Q: The target is a putative Se/S carrier protein-like domain-containing protein from Syntrophomonadaceae, or possibly one domain of it: MDKSLFRTNDYCLFTFGSTSHALKAEAHLKRIGANFITIPTLREISASCGLSIKMYCDNREAYYCSIKENNILVDGVYHVTKRGNKLELQKIEGK

The starting binder is a nanobody: EVQLVESGGGLVQAGGSLRLSCVASGITISKNLMAWYRQPPGNERDWVATIFKSWISLADSVKGRFTVSRDNAKNTLYLQMNSLEPEDTATYYCWDLKDNIWGQGTLVTVSS

Where do they meet?

A: At a mostly helical site, with residues numbered sequentially along each chain rather than by an antibody scheme. Every structure and outcome here is a prediction, and nothing has been measured.

The binder's Tyr37, Thr50 and Ser57 hydrogen-bond to the backbone of target Arg31, Ile32 and Gly33, respectively. Binder Leu33 and Trp47 rest against target Ile32. In CDR2, Phe52 meets target Ala62 and Cys65, while Trp55 spans from target Ile32, Gly33 and Ala34 to Ala62 and Tyr63. In CDR3, Trp95 lies against target Arg31, and Leu97 against target His28.

Q: What happens with arginine in place of the binder's Lys53, in CDR2?

A: This variant is superior by the score. Lysine only grazes target Glu61 and Cys65, whereas arginine settles against Cys65, and binder Thr50 gains packing against target Ile32. Since both side chains are positive, the benefit may come from the broader surface of arginine. This becomes the working design, the base for further substitutions.

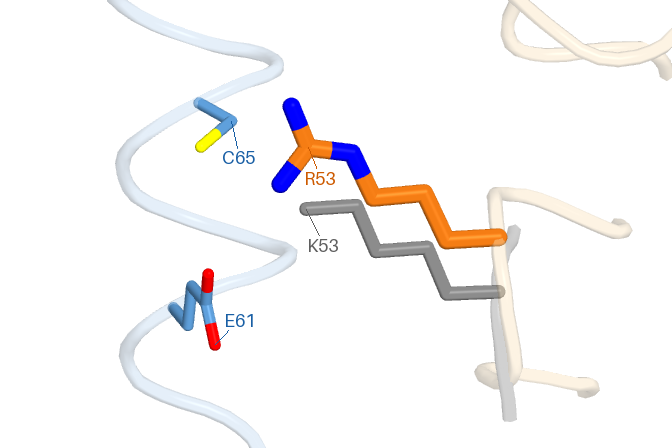
Arginine in place of Lys53 near target Glu61 and Cys65, with the old side chain gray, the new one orange and target residues blue. In every panel, a dashed line is a polar contact in that particular model; a bond that most other predictions lack is treated as absent in the text.

Q: And tyrosine in place of Thr50, also in CDR2?

A: By the score it is far inferior to the working design. Threonine both touches target Ile32 and hydrogen-bonds to its backbone, while the tyrosine variant has no reliable predicted placement. A large ring probably cannot fit so near the target's main chain, and Thr50 stays.

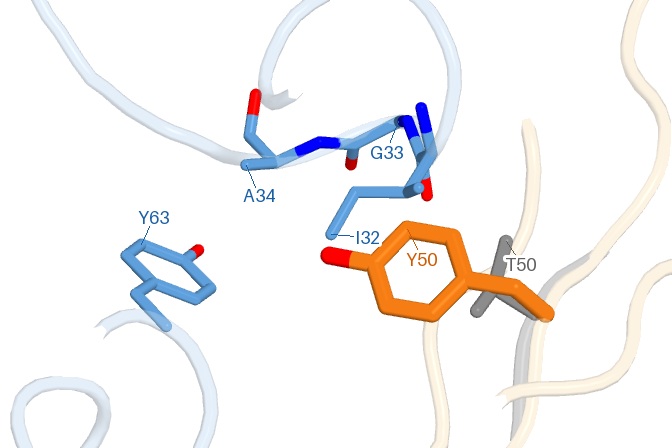
Tyrosine in place of Thr50, overlaid on the earlier design's pose, with target Ile32, Gly33, Ala34 and Tyr63.

Q: What about phenylalanine in place of Leu97, in CDR3?

A: That is much inferior by the score, so leucine remains. Leucine contacts target His28 and Asn70 in the working design, but with phenylalanine the complex becomes uncertain. A bigger, rigid hydrophobic group may sit poorly between these polar neighbours.

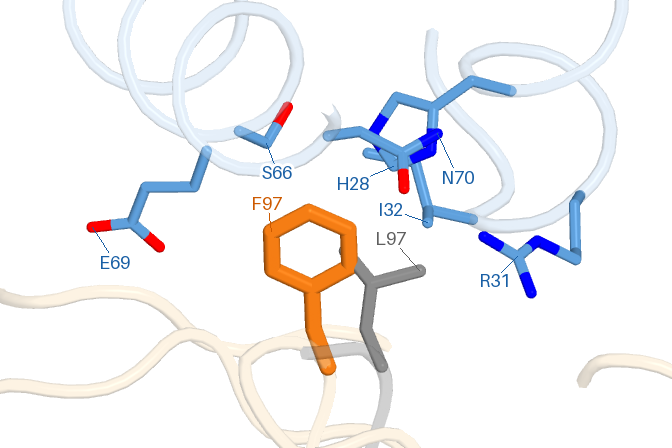
Phenylalanine in place of Leu97, with target residues including His28, Arg31 and Asn70.

Q: How does glutamate in place of Trp95, in the same loop, fare?

A: It is inferior by a wide margin and is dropped. Tryptophan lies against target Arg31, and glutamate yields no dependable arrangement. Although an acid could in principle pair with arginine, this position seems to need the broad surface of the ring.

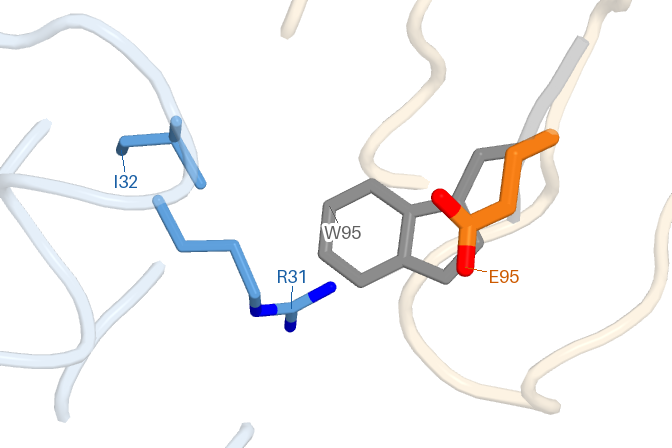
Glutamate in place of Trp95, beside target Arg31 and Ile32.

Q: In CDR1, what does arginine in place of Lys31 do?

A: The score is essentially level, so the binder keeps Lys31. Lysine has no consistent contact with the target, and arginine merely brushes target Glu69. The position appears too peripheral for this exchange to matter.

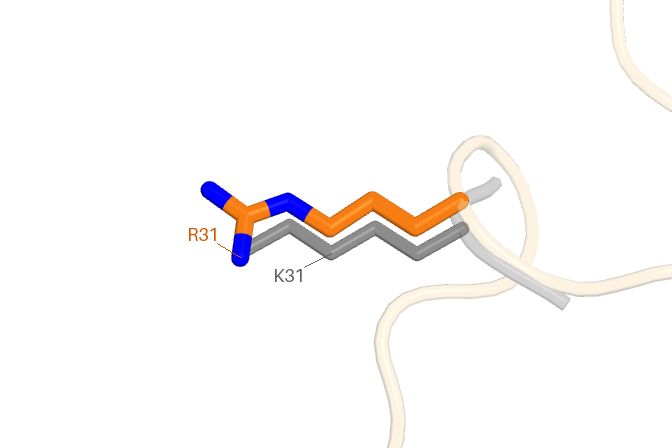
Arginine in place of binder Lys31, with no target residue near enough to be drawn.

Q: And threonine in place of Arg53?

A: The variant is far inferior by the score, and arginine is retained. Arg53 leans on target Cys65, whereas with threonine the binder cannot be placed with confidence. A short, branched side chain probably lacks the reach for that contact.

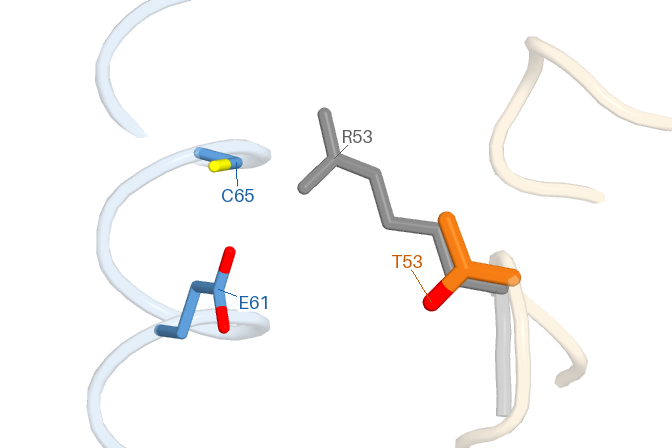
Threonine in place of Arg53, overlaid on the earlier design's pose, with target Glu61 and Cys65.

Q: What comes of histidine in place of Ser57, in CDR2?

A: A greatly inferior variant, which is set aside. Serine hydrogen-bonds to the backbone of target Gly33, and histidine leaves the docking unresolved. It may give up that bond without supplying a useful replacement.

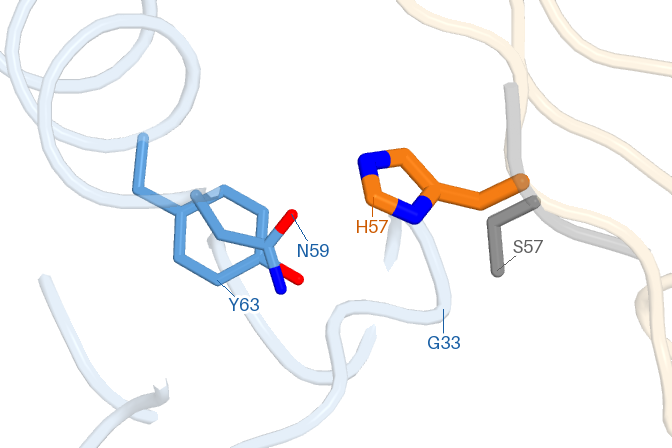
Histidine in place of Ser57, near target Gly33, Asn59 and Tyr63.

Q: How about isoleucine in place of Phe52, in that same loop?

A: By the score this is much inferior. The phenylalanine ring covers target Ala62, Cys65 and Ser66 along a helix, and isoleucine gives no trustworthy model of the complex. Being hydrophobic is apparently not enough here, so Phe52 stays.

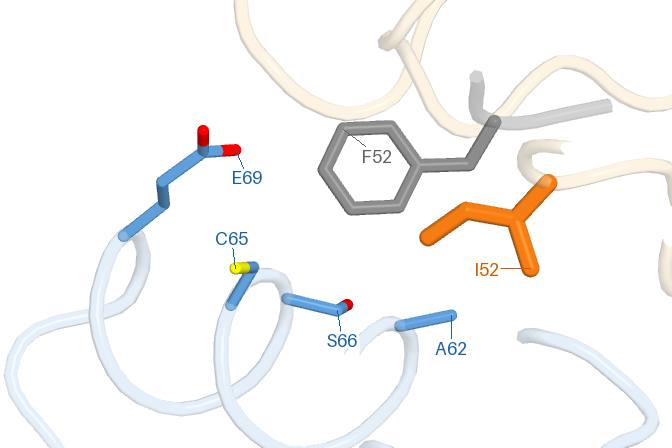
Isoleucine in place of Phe52, facing target Ala62, Cys65, Ser66 and Glu69.

Q: And tryptophan in place of Phe52?

A: It too is far inferior and is not kept. Phenylalanine's fit against the target helix gives way to an uncertain placement. Tryptophan is still aromatic, which suggests that the size and outline of the ring also matter.

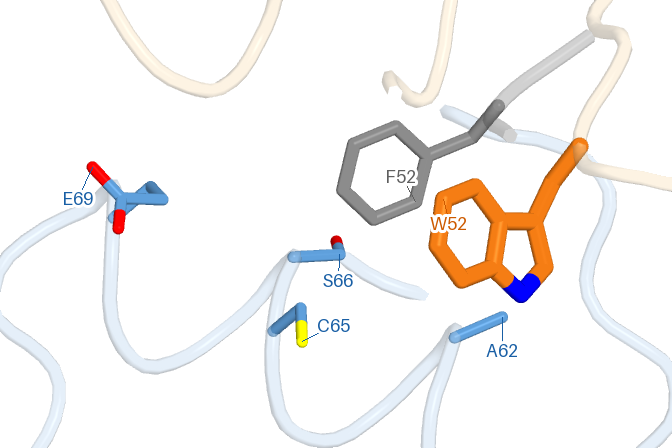
Tryptophan in place of Phe52, with target Ala62, Cys65, Ser66 and Glu69.

Q: What does arginine in place of Ser57 give?

A: A result far inferior by the score, leaving the working design unchanged. No credible interface emerges to replace the one in which serine bonds to target Gly33. A long, charged side chain may have nothing suitable to pair with here.

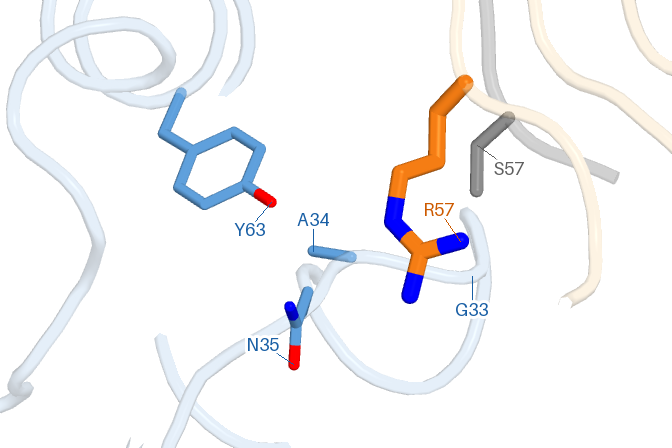
Arginine in place of Ser57, near target Gly33, Ala34, Asn35 and Tyr63.

Q: And phenylalanine in place of Trp55, in CDR2?

A: The score marks it as greatly inferior, so Trp55 remains. Tryptophan bridges two stretches of the target, touching Ile32 and Ala34 on one and Ala62 and Tyr63 on the other. With phenylalanine the prediction is unsettled, perhaps because a single ring cannot span both.

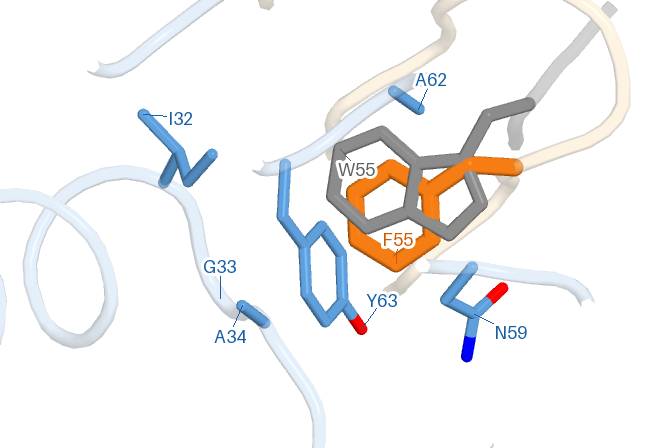
Phenylalanine in place of Trp55, among target residues including Ile32, Ala34, Ala62 and Tyr63.

Q: What about lysine in place of Phe52?

A: This variant is much inferior and is discarded. The ring's contacts with target Ala62, Cys65 and Ser66 have no reliable counterpart with lysine. Together with the isoleucine and tryptophan results, that suggests this surface favors a flat, nonpolar group of phenylalanine's size.

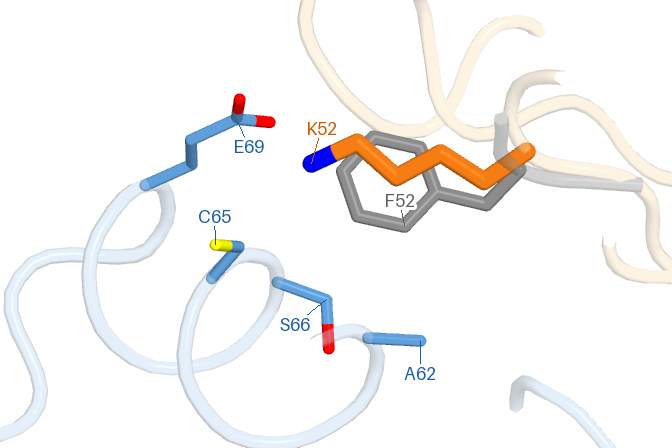
Lysine in place of Phe52, overlaid on the earlier design's pose, with target Ala62, Cys65, Ser66 and Glu69.

Q: How does histidine in place of Leu97 compare?

A: It is far inferior by the score, and leucine is kept. Leucine sits against target His28 and Asn70, while histidine leaves the binder's position in doubt. As with phenylalanine, a ring may be awkward here, even a polar one.

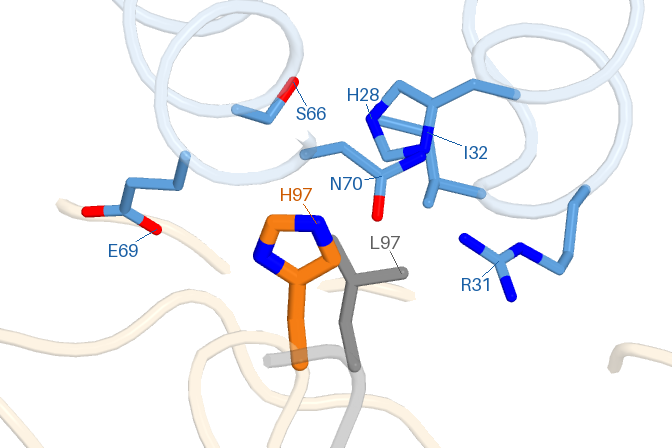
Histidine in place of Leu97, with target residues including His28, Arg31 and Asn70.

Q: And aspartate in place of Leu97?

A: Aspartate is superior by the score. Leucine's packing against target His28 and Asn70 is exchanged for a salt bridge to target Arg31 and a hydrogen bond to Asn70. A compact carboxylate plausibly complements this polar patch better than leucine or either ring. Asp97 joins Arg53 in the working design.

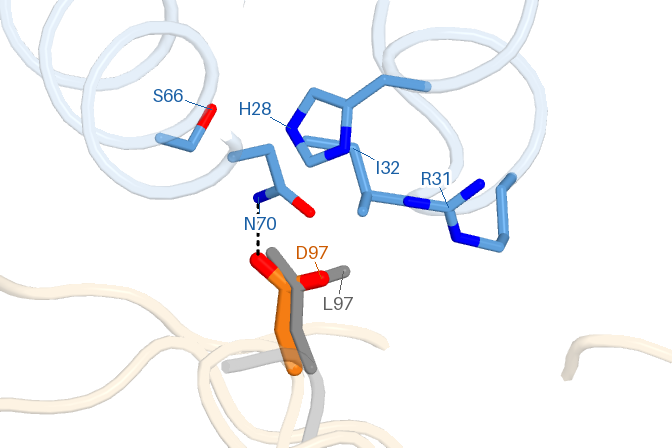
Aspartate in place of Leu97, with target residues including His28, Arg31 and Asn70.

Q: What happens with phenylalanine in place of Ser57?

A: By the score the variant is superior, and Phe57 is carried forward. The hydrogen bond to target Gly33 goes, and the ring instead lies against target Ala62 and Tyr63. Its neighbours adjust: binder Trp47 gains a hydrogen bond to the backbone of target Ile32, binder Phe52 trades target Ala62 for Glu69, and binder Trp55 leaves target Ile32 and Gly33 while gaining Glu61.

A nonpolar ring may repay the lost bond in a way histidine and arginine cannot. Those variants lack Asp97, however, so the comparison is imperfect.

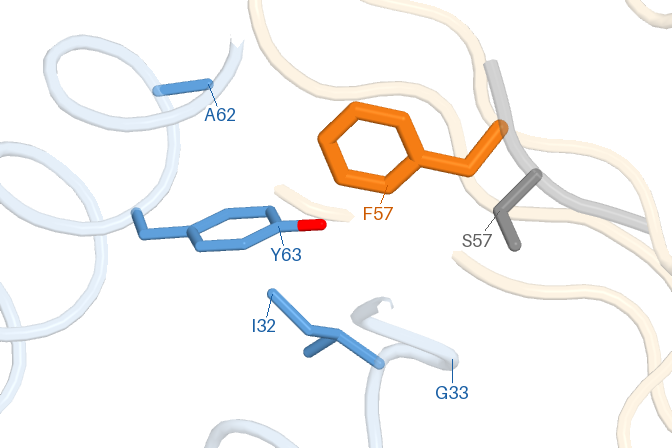
Phenylalanine in place of Ser57, near target Ile32, Gly33, Ala62 and Tyr63.

Q: And methionine in place of Phe57?

A: That is inferior by a large margin, so phenylalanine stays. The ring rests on target Ala62 and Tyr63, whereas methionine produces no convincing complex. A flexible chain, though hydrophobic, probably cannot reproduce that flat contact.

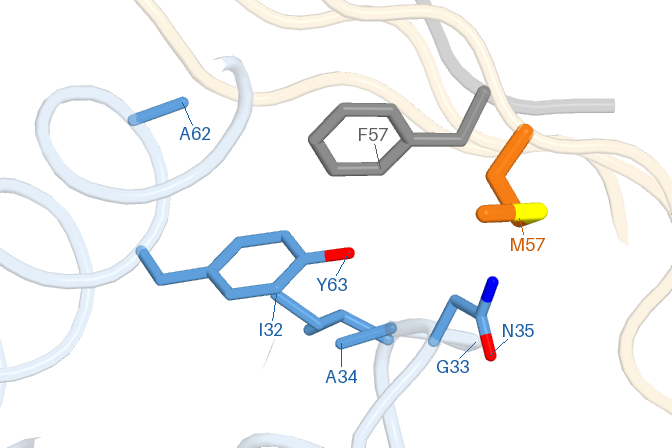
Methionine in place of Phe57, with target residues including Gly33, Ala62 and Tyr63.

Q: What about lysine in place of Arg53?

A: It is far inferior by the score, and Arg53 is retained. In the current working design, arginine both contacts target Cys65 and forms a salt bridge with target Glu69. Lysine keeps the salt bridge but loses the packing. Charge alone therefore seems insufficient, in line with the earlier substitutions at this position.

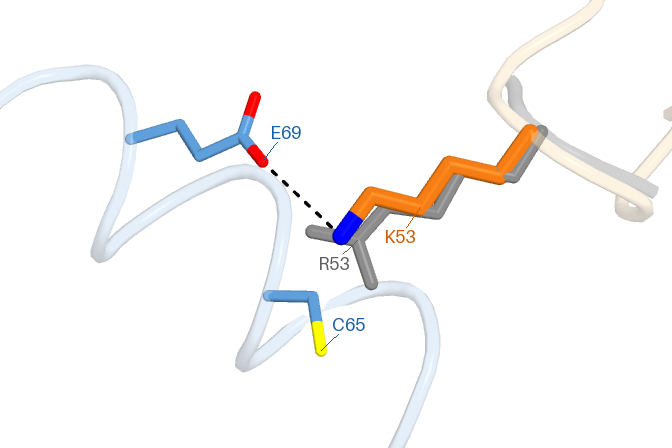
Lysine in place of Arg53, beside target Cys65 and Glu69.

Q: Which design is best overall?

A: The one with arginine in place of Lys53, phenylalanine in place of Ser57 and aspartate in place of Leu97: EVQLVESGGGLVQAGGSLRLSCVASGITISKNLMAWYRQPPGNERDWVATIFRSWIFLADSVKGRFTVSRDNAKNTLYLQMNSLEPEDTATYYCWDDKDNIWGQGTLVTVSS

It is far superior to the start by the score, and its interface is predicted with moderate confidence. In this model Asp97 keeps its hydrogen bond to target Asn70, but the salt bridge to target Arg31 is absent, so that pairing is less certain.

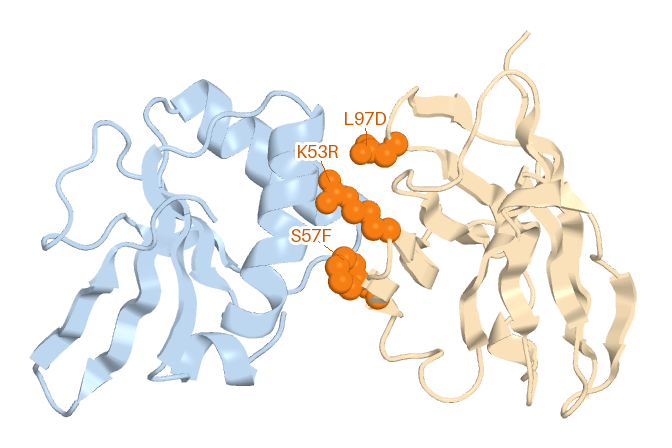
The whole final complex, with the target pale blue, the binder pale orange and side chains that differ from the start as orange spheres.

Q: So what does this target want from a binder?

A: The predictions favor hydrogen bonds to the backbone of target Arg31 and Ile32, supplied by binder Tyr37, Trp47 and a small Thr50, with Leu33 and the broad ring of Trp95 packed alongside. Along the target helix from Glu61 to Glu69, they favor aromatics of particular sizes: phenylalanine at binder positions 52 and 57, and tryptophan at 55. Position 53 does best with arginine, which combines packing against target Cys65 with a charge partner for Glu69. Position 97 does best with a short acid that reaches target Asn70.

They disfavor a bulky ring at binder position 50, rings at 97, an acid at 95, a smaller ring at 55, and histidine, arginine or methionine at 57. Even conservative substitutions at 52 and 53 are costly, so predicted binding seems to depend on side-chain shape as well as on charge or hydrophobicity.